Mutational analysis of an antibody Fv designed against a Methanocalculus STAS domain-containing protein

The starting design is an antibody Fv modelled against the N-terminal strand and nearby strands and loops of a STAS domain-containing protein from Methanocalculus. All structures and binding effects described here are computed, not measured.

Target sequence, possibly one domain of the protein: MLEIETGMEEDIGIIRPSGRLDAASFTLLDAAFERLIGEGLRIIILDAGELLYTSSSGLRVLLSAQKRLKQTGGELRIAALRPEIDAVFTMTGLTSVFTIRESVSEALSG

Starting design: VH: QVQLQQSGAELSKPGASVKMSCKASGYFTDLQNMHWIKQRPGQGLEWIGYINPLTGNTEYNQNFKDKATLTADKSSSTAYMELSSLTSEDSAVYYCARGTIKLRYWGQGTTLTVSS VL: DIQLTQSPSSLAVSAGDNVTMSCKSSQSLLYEEDDVNLLAWYQQKPGQSPKLLIYWAYIRQSGVPDRFTGSGSGTDFTLTISRVQVEDLAIYYCHQNYDGYTFGGGTKLEIK

A model of the two together, with the target as the first chain:
Amino acid sequence: MLEIETGMEEDIGIIRPSGRLDAASFTLLDAAFERLIGEGLRIIILDAGELLYTSSSGLRVLLSAQKRLKQTGGELRIAALRPEIDAVFTMTGLTSVFTIRESVSEALSG
Amino acid sequence: QVQLQQSGAELSKPGASVKMSCKASGYFTDLQNMHWIKQRPGQGLEWIGYINPLTGNTEYNQNFKDKATLTADKSSSTAYMELSSLTSEDSAVYYCARGTIKLRYWGQGTTLTVSS
Amino acid sequence: DIQLTQSPSSLAVSAGDNVTMSCKSSQSLLYEEDDVNLLAWYQQKPGQSPKLLIYWAYIRQSGVPDRFTGSGSGTDFTLTISRVQVEDLAIYYCHQNYDGYTFGGGTKLEIK
Repeated sequence: MLEIETGMEEDIGIIRPSGRLDAASFTLLDAAFERLIGEGLRIIILDAGELLYTSSSGLRVLLSAQKRLKQTGGELRIAALRPEIDAVFTMTGLTSVFTIRESVSEALSG
Repeated sequence: QVQLQQSGAELSKPGASVKMSCKASGYFTDLQNMHWIKQRPGQGLEWIGYINPLTGNTEYNQNFKDKATLTADKSSSTAYMELSSLTSEDSAVYYCARGTIKLRYWGQGTTLTVSS
Repeated sequence: DIQLTQSPSSLAVSAGDNVTMSCKSSQSLLYEEDDVNLLAWYQQKPGQSPKLLIYWAYIRQSGVPDRFTGSGSGTDFTLTISRVQVEDLAIYYCHQNYDGYTFGGGTKLEIK
């Protein structure tokens, strides 16, 4: 199960998933990115503080969102990864692919 | 942050109806299920139902399906609960709460007093 | 309908004690697809709205101190509070969202 909150802080989009990001739930996150990008937001923060699990489907959503944002001169920032999710990023070689910050406050600063 | 602001206290007579509100504000703008919970004085929490303000979908506790009617206005981010055919058993604090996996955000409560 | 039975109904302890309270479900709350139990714990301090402490049996909500610990699976669940503080005076409710939405009857914690 996955729950998603979305919002904005000074023209920066914020998406907060809670729970499990997998093959059954990834479309919810993809739809959230699609909506914020469609509204013209160029910087989006993924607040990962309540993200408990991610599959390959979830990682593909993040890669797709980053690619779309990069094409508009924007960026995706990932904040507050739990240690177990950070380990997944490390094992898949994605820590160098994404801008990763320790907190949402830090991600808001750039 | 989401804040849930509920309407003020209500004093009603038996047999009347009352409609109370719960307005969501803050920077998370997605509408999620809005739940309503009853708490009689000195008693526990009793789930009434929820509404999804975006779709209008509802689910009710069977004990409340003839008592409560849930509606929402997505343009104002406000959910409503109407209680009908009031009795003294309806005197309680009523909370709204938001969430699907978990009820993370709670309103401050609306006190309803039904005078006999 | 799923019924949740909490025990004890009340208890009084000294500050610094460890406490344990129980929630028993009439049916298994294990959602096997995700391997999670759909059981949450809420704290209600006097005169306040309920506050989420724990969901999925053991996941602490952000901002909840780690002295609050949830455990259990299936039908039997436990909330443990280590080194109880005066501010922990509250009624504690378990809640399930496996089938419908049900609160337990509550456990009242008093500090001597």

Residues are numbered sequentially along each chain, without an antibody numbering scheme. Heavy CDR-H1 lies along the target strand from Glu3 to Met8 and reaches across to Ile14 and Arg16. Heavy CDR-H3 meets target Glu3, Arg16 and Glu50, while the light chain covers target Met1 and the loops carrying Arg20 and Leu52. Each round mutates the baseline, the best design so far, and is compared with it.

Round 1 tests heavy Tyr105Ile, and the predicted effect is negative. This CDR-H3 tyrosine hydrogen-bonds to target Arg16, which an isoleucine side chain cannot do. Loss of that bond is a plausible cause, although the mutant cannot be placed reliably on the target.

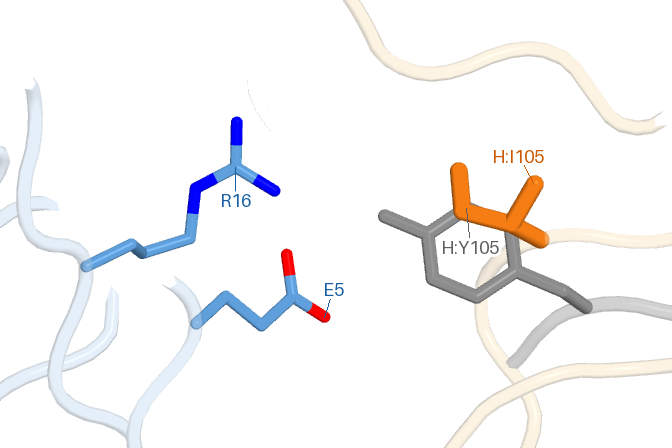
Heavy Tyr105Ile near target Glu5 and Arg16, with the old side chain in gray, the new one in orange and target residues in blue. Throughout, dashed lines are the polar contacts of just the one model drawn; the description keeps to bonds found in a majority of the models.

In round 2, heavy Gly99Tyr is strongly disfavored by the calculation. The glycine, also in CDR-H3, only grazes target Glu3, and the mutant yields no dependable binding geometry. A large ring may not fit here, or the loop may need the backbone freedom of glycine.

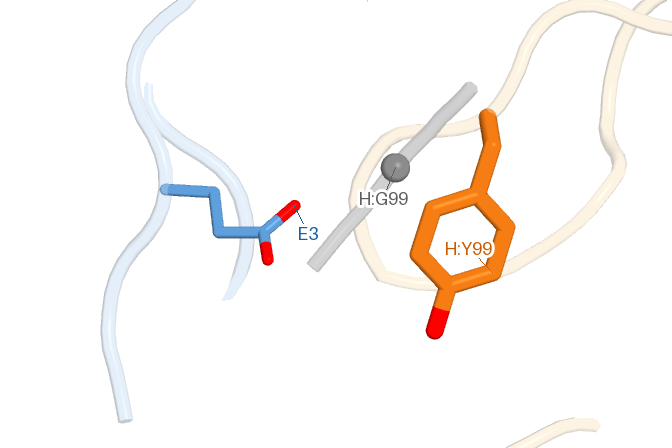
Heavy Gly99Tyr beside target Glu3.

Round 3 introduces light Asp34Leu, which is predicted to bind much more weakly. The CDR-L1 aspartate hydrogen-bonds to the backbone of target Met1 but sits close to the like charge of target Asp22. Leucine removes both the charge and the capacity for side-chain hydrogen bonding. Its placement is uncertain, but the result suggests that the polar contact matters more than any relief from repulsion.

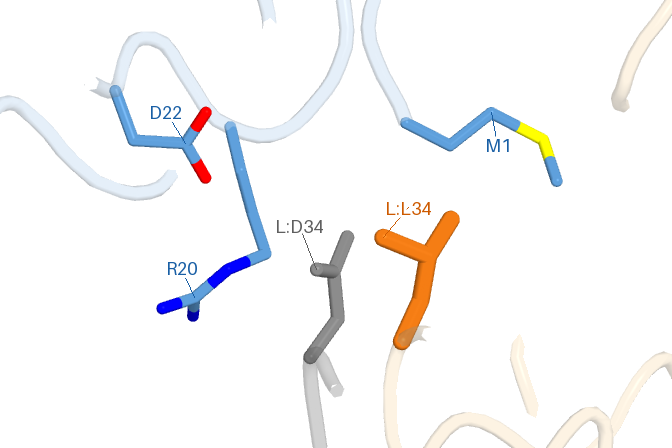
Light Asp34Leu with target Met1, Arg20 and Asp22.

Heavy Phe28Ile, in round 4, is disfavored. The CDR-H1 phenylalanine rests against target Glu5, Thr6, Ile14 and Arg16, spanning neighboring strands. The smaller, branched isoleucine probably covers this surface less well than a flat ring, though no trustworthy model of its contacts emerges.

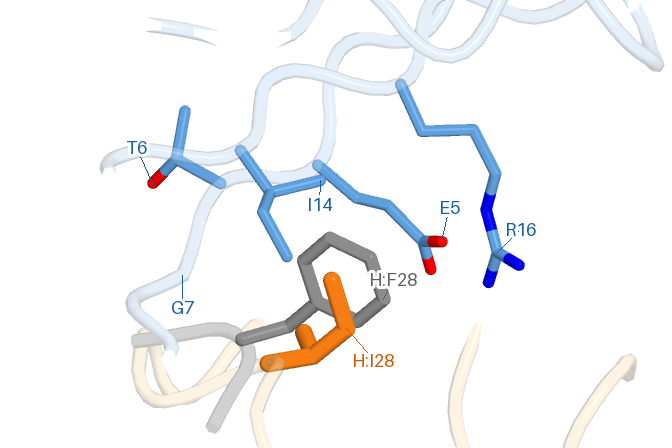
Heavy Phe28Ile among target Glu5, Thr6, Gly7, Ile14 and Arg16.

Round 5 tests heavy Arg98Lys, and the predicted effect is neutral. At the base of CDR-H3, arginine makes only marginal contact with target Glu5, whereas lysine forms a salt bridge to it. The new ion pair may do little more than repay the cost of shedding water. The starting design remains the baseline.

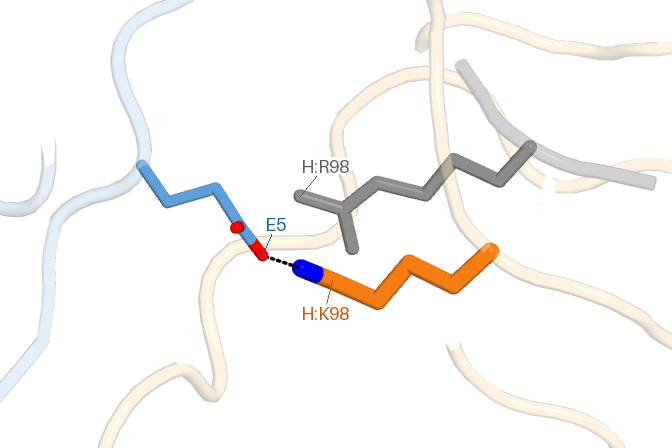
Heavy Arg98Lys next to target Glu5.

In round 6, light Asp35Asn is favored by the calculation and enters the baseline. Neither residue at this CDR-L1 position holds a persistent contact with the target, so the contacts do not explain the gain. Removing a negative charge from an acidic loop that faces an acidic target is one possible reason.

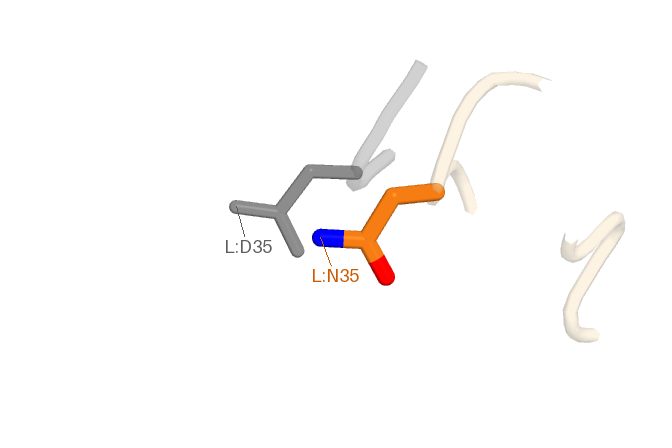
Light Asp35Asn, with no target residue close enough to be drawn.

Round 7 makes heavy Tyr27His, and the mutant is predicted to bind more weakly. The CDR-H1 tyrosine lies against target Ile14 and shares a main-chain hydrogen bond with target Met8. Histidine gives up both to touch and hydrogen-bond with target Glu9, and heavy Gln32 loses its packing against target Glu3. The new contacts apparently fail to replace the old ones.

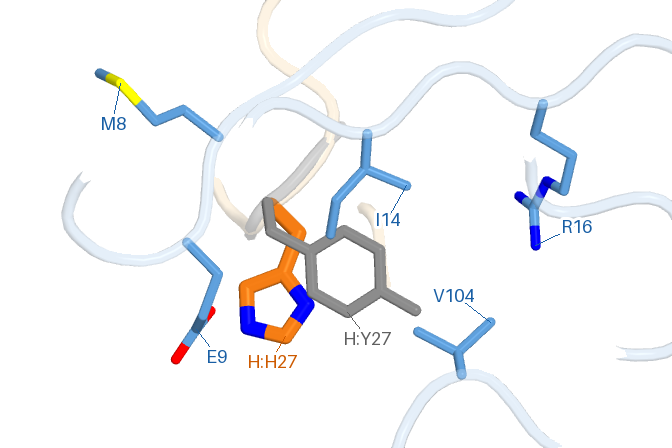
Heavy Tyr27His with target Met8, Glu9, Ile14, Arg16 and Val104.

Round 8 makes heavy Tyr27Arg, which is predicted to bind more tightly and is carried forward. Arginine also gives up the bond to target Met8, but it keeps the contact with Ile14 and forms a salt bridge to Glu9. Its long aliphatic stem and charged tip seem able to serve both partners, as histidine does not. Elsewhere, heavy Ile101 exchanges a contact with target Leu2 for one with Ser18.

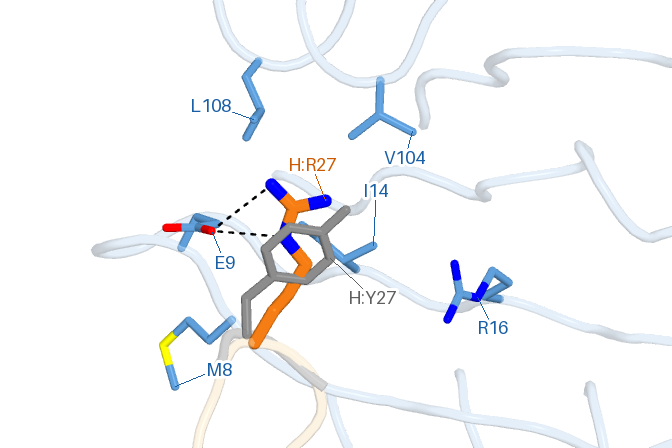
Heavy Tyr27Arg with target Met8, Glu9, Ile14, Arg16, Val104 and Leu108.

For heavy Asp30Glu, in round 9, the predicted effect is negative. The CDR-H1 aspartate fits against target Thr6, hydrogen-bonds to it through both side chain and backbone, and pairs with target Arg35. Glutamate retains the salt bridge and a hydrogen bond but loses the packing and the main-chain bond, and it approaches the like charge of target Glu39. Heavy Ile101 also shifts from target Ser18 back to Leu2. The extra methylene probably disturbs the close fit between loop and strand.

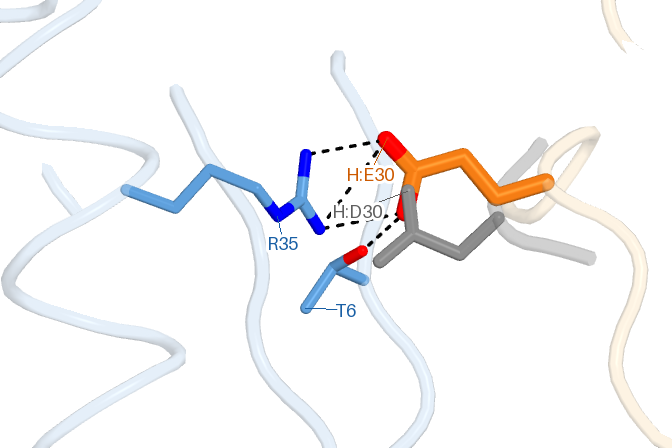
Heavy Asp30Glu beside target Thr6 and Arg35.

Round 10 combines heavy Arg27Phe + light Asp34Arg, and the calculation strongly disfavors the pair. Phenylalanine stays on target Ile14 but forfeits the salt bridge to Glu9. The light-chain arginine loses the hydrogen bond to target Met1, while gaining a salt bridge to Asp22, a backbone hydrogen bond with Arg20 and packing against Met1 and Ala24. Heavy Thr100 also stops packing against target Glu3. The lost interactions may outweigh the new ones, but neither mutation can be blamed alone.

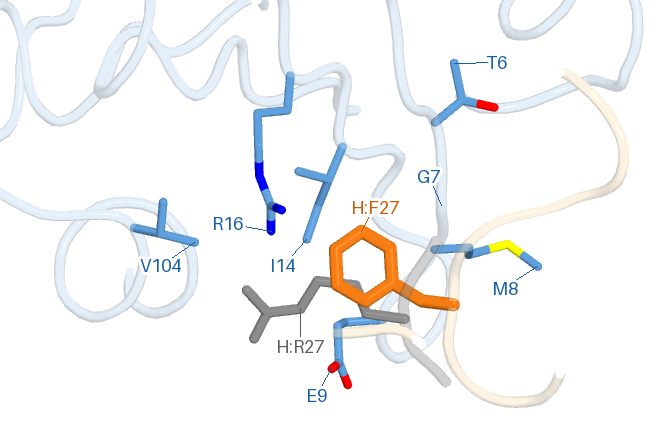
Heavy Arg27Phe with nearby target residues, including Met8, Glu9 and Ile14.

Light Asp34Glu, in round 11, is predicted to bind more weakly. Like aspartate, glutamate bonds to the backbone of target Met1, touches Arg20 and stays near Asp22. It also adds packing against Met1 and a salt bridge to Arg20, so the contacts do not account for the decline.

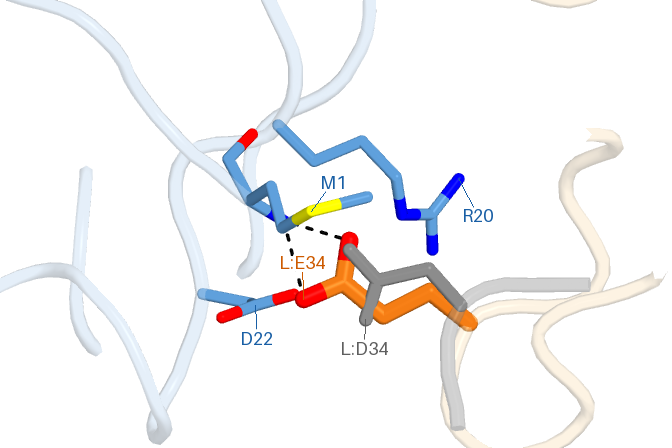
Light Asp34Glu near target Met1, Arg20 and Asp22.

In round 12, heavy Phe28Tyr has a negative predicted effect. The ring keeps its contacts with target Glu5, Thr6, Ile14 and Arg16, and a hydrogen bond to target Asp47 appears. No lost contact explains the result, although partly burying a hydroxyl may cost more than the bond returns. Together with round 4, this suggests a preference for a nonpolar aromatic ring.

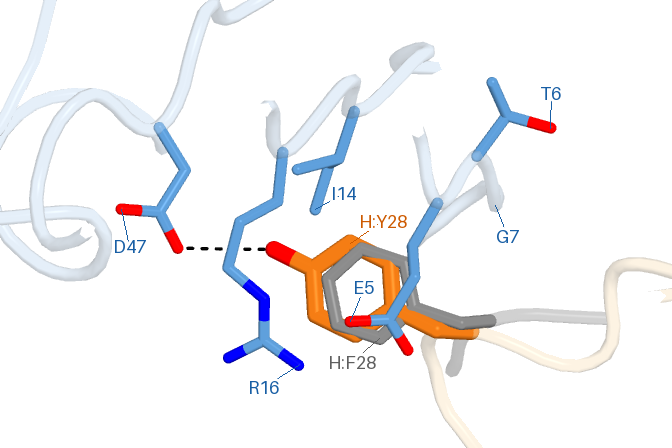
Heavy Phe28Tyr among target Glu5, Thr6, Ile14, Arg16 and Asp47.

Round 13 tests heavy Arg104Leu + light Ile59Leu, and the design is predicted to bind far more weakly. In the baseline, the CDR-H3 arginine forms salt bridges with target Glu5 and Glu50 despite the nearby target Arg16, and the CDR-L2 isoleucine leans on target Leu52. The mutant complex is too uncertain to interpret. Losing the charge is the more drastic chemical change, but its effect is not isolated.

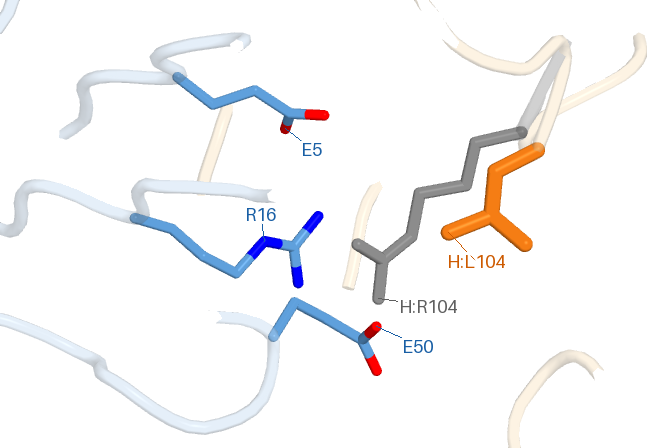
Heavy Arg104Leu with target Glu5, Arg16 and Glu50.

Round 14 tests heavy Thr100Lys + light Tyr58Ser, and the predicted effect is positive, so both join the baseline. In CDR-H3, lysine preserves the packing and backbone hydrogen bond that threonine makes with target Glu3. In CDR-L2, neither tyrosine nor serine engages the target consistently. The contacts leave the gain unexplained. Added positive charge near the acidic strand could help, but the credit cannot be divided between the mutations.

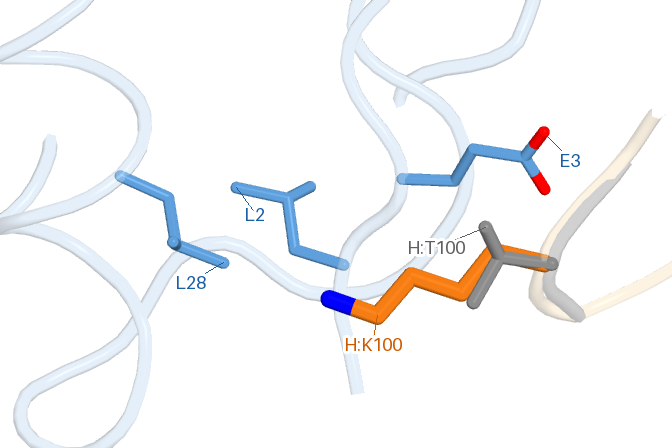
Heavy Thr100Lys near target Leu2, Glu3 and Leu28.

In round 15, light Tyr55Glu + light Ser62Ala is strongly disfavored. In the baseline, the framework tyrosine only brushes target Glu50 and Leu52, while the CDR-L2 serine hydrogen-bonds to Glu50. The pair removes that serine hydroxyl and probably brings a negative charge near the same glutamate. Either change could be harmful, and the calculation finds no reliable arrangement for the mutant.

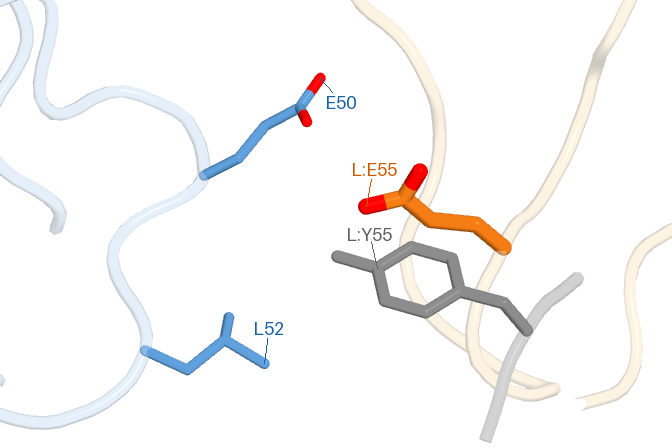
Light Tyr55Glu beside target Glu50 and Leu52.

The best design overall is that of round 14, carrying heavy Tyr27Arg + heavy Thr100Lys + light Asp35Asn + light Tyr58Ser. It is predicted to bind much more tightly than the starting design, and its interface is modelled with moderate confidence.

Final design: VH: QVQLQQSGAELSKPGASVKMSCKASGRFTDLQNMHWIKQRPGQGLEWIGYINPLTGNTEYNQNFKDKATLTADKSSSTAYMELSSLTSEDSAVYYCARGKIKLRYWGQGTTLTVSS VL: DIQLTQSPSSLAVSAGDNVTMSCKSSQSLLYEEDNVNLLAWYQQKPGQSPKLLIYWASIRQSGVPDRFTGSGSGTDFTLTISRVQVEDLAIYYCHQNYDGYTFGGGTKLEIK

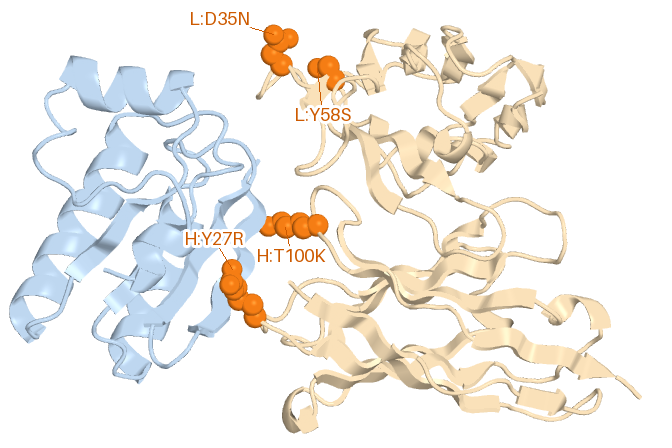
The whole final complex, with the target in pale blue, the binder in pale orange and the side chains that differ from the start as orange spheres.

Against this target, the predictions favor a binder that follows the N-terminal strand closely, with backbone hydrogen bonds from heavy Thr29 and Asp30 to target Thr6 and from heavy Lys100 and Ile101 to target Glu3. Among the side chains tried, they prefer a long cation at heavy 27 for target Glu9 and Ile14, phenylalanine at heavy 28, glycine at heavy 99, a hydrogen-bonding tyrosine at heavy 105, and short aspartates at heavy 30 and light 34. In the model, target Glu50 is met by the positive charges of heavy Lys102 and Arg104 and the polar groups of light Gln61 and Ser62. Light Tyr31, Leu38, Trp56 and Ile59 supply aromatic and aliphatic cover around target Met1 and Leu52.

Every retained step makes the binder more positive, although the contacts do not establish charge as the cause. The predictions disfavor adding bulk at heavy 99, lengthening either contacting aspartate, altering the ring at heavy 28, and paired mutations that strip partners from target Glu50. An extra modelled salt bridge or hydrogen bond is not in itself enough for a mutation to be favored.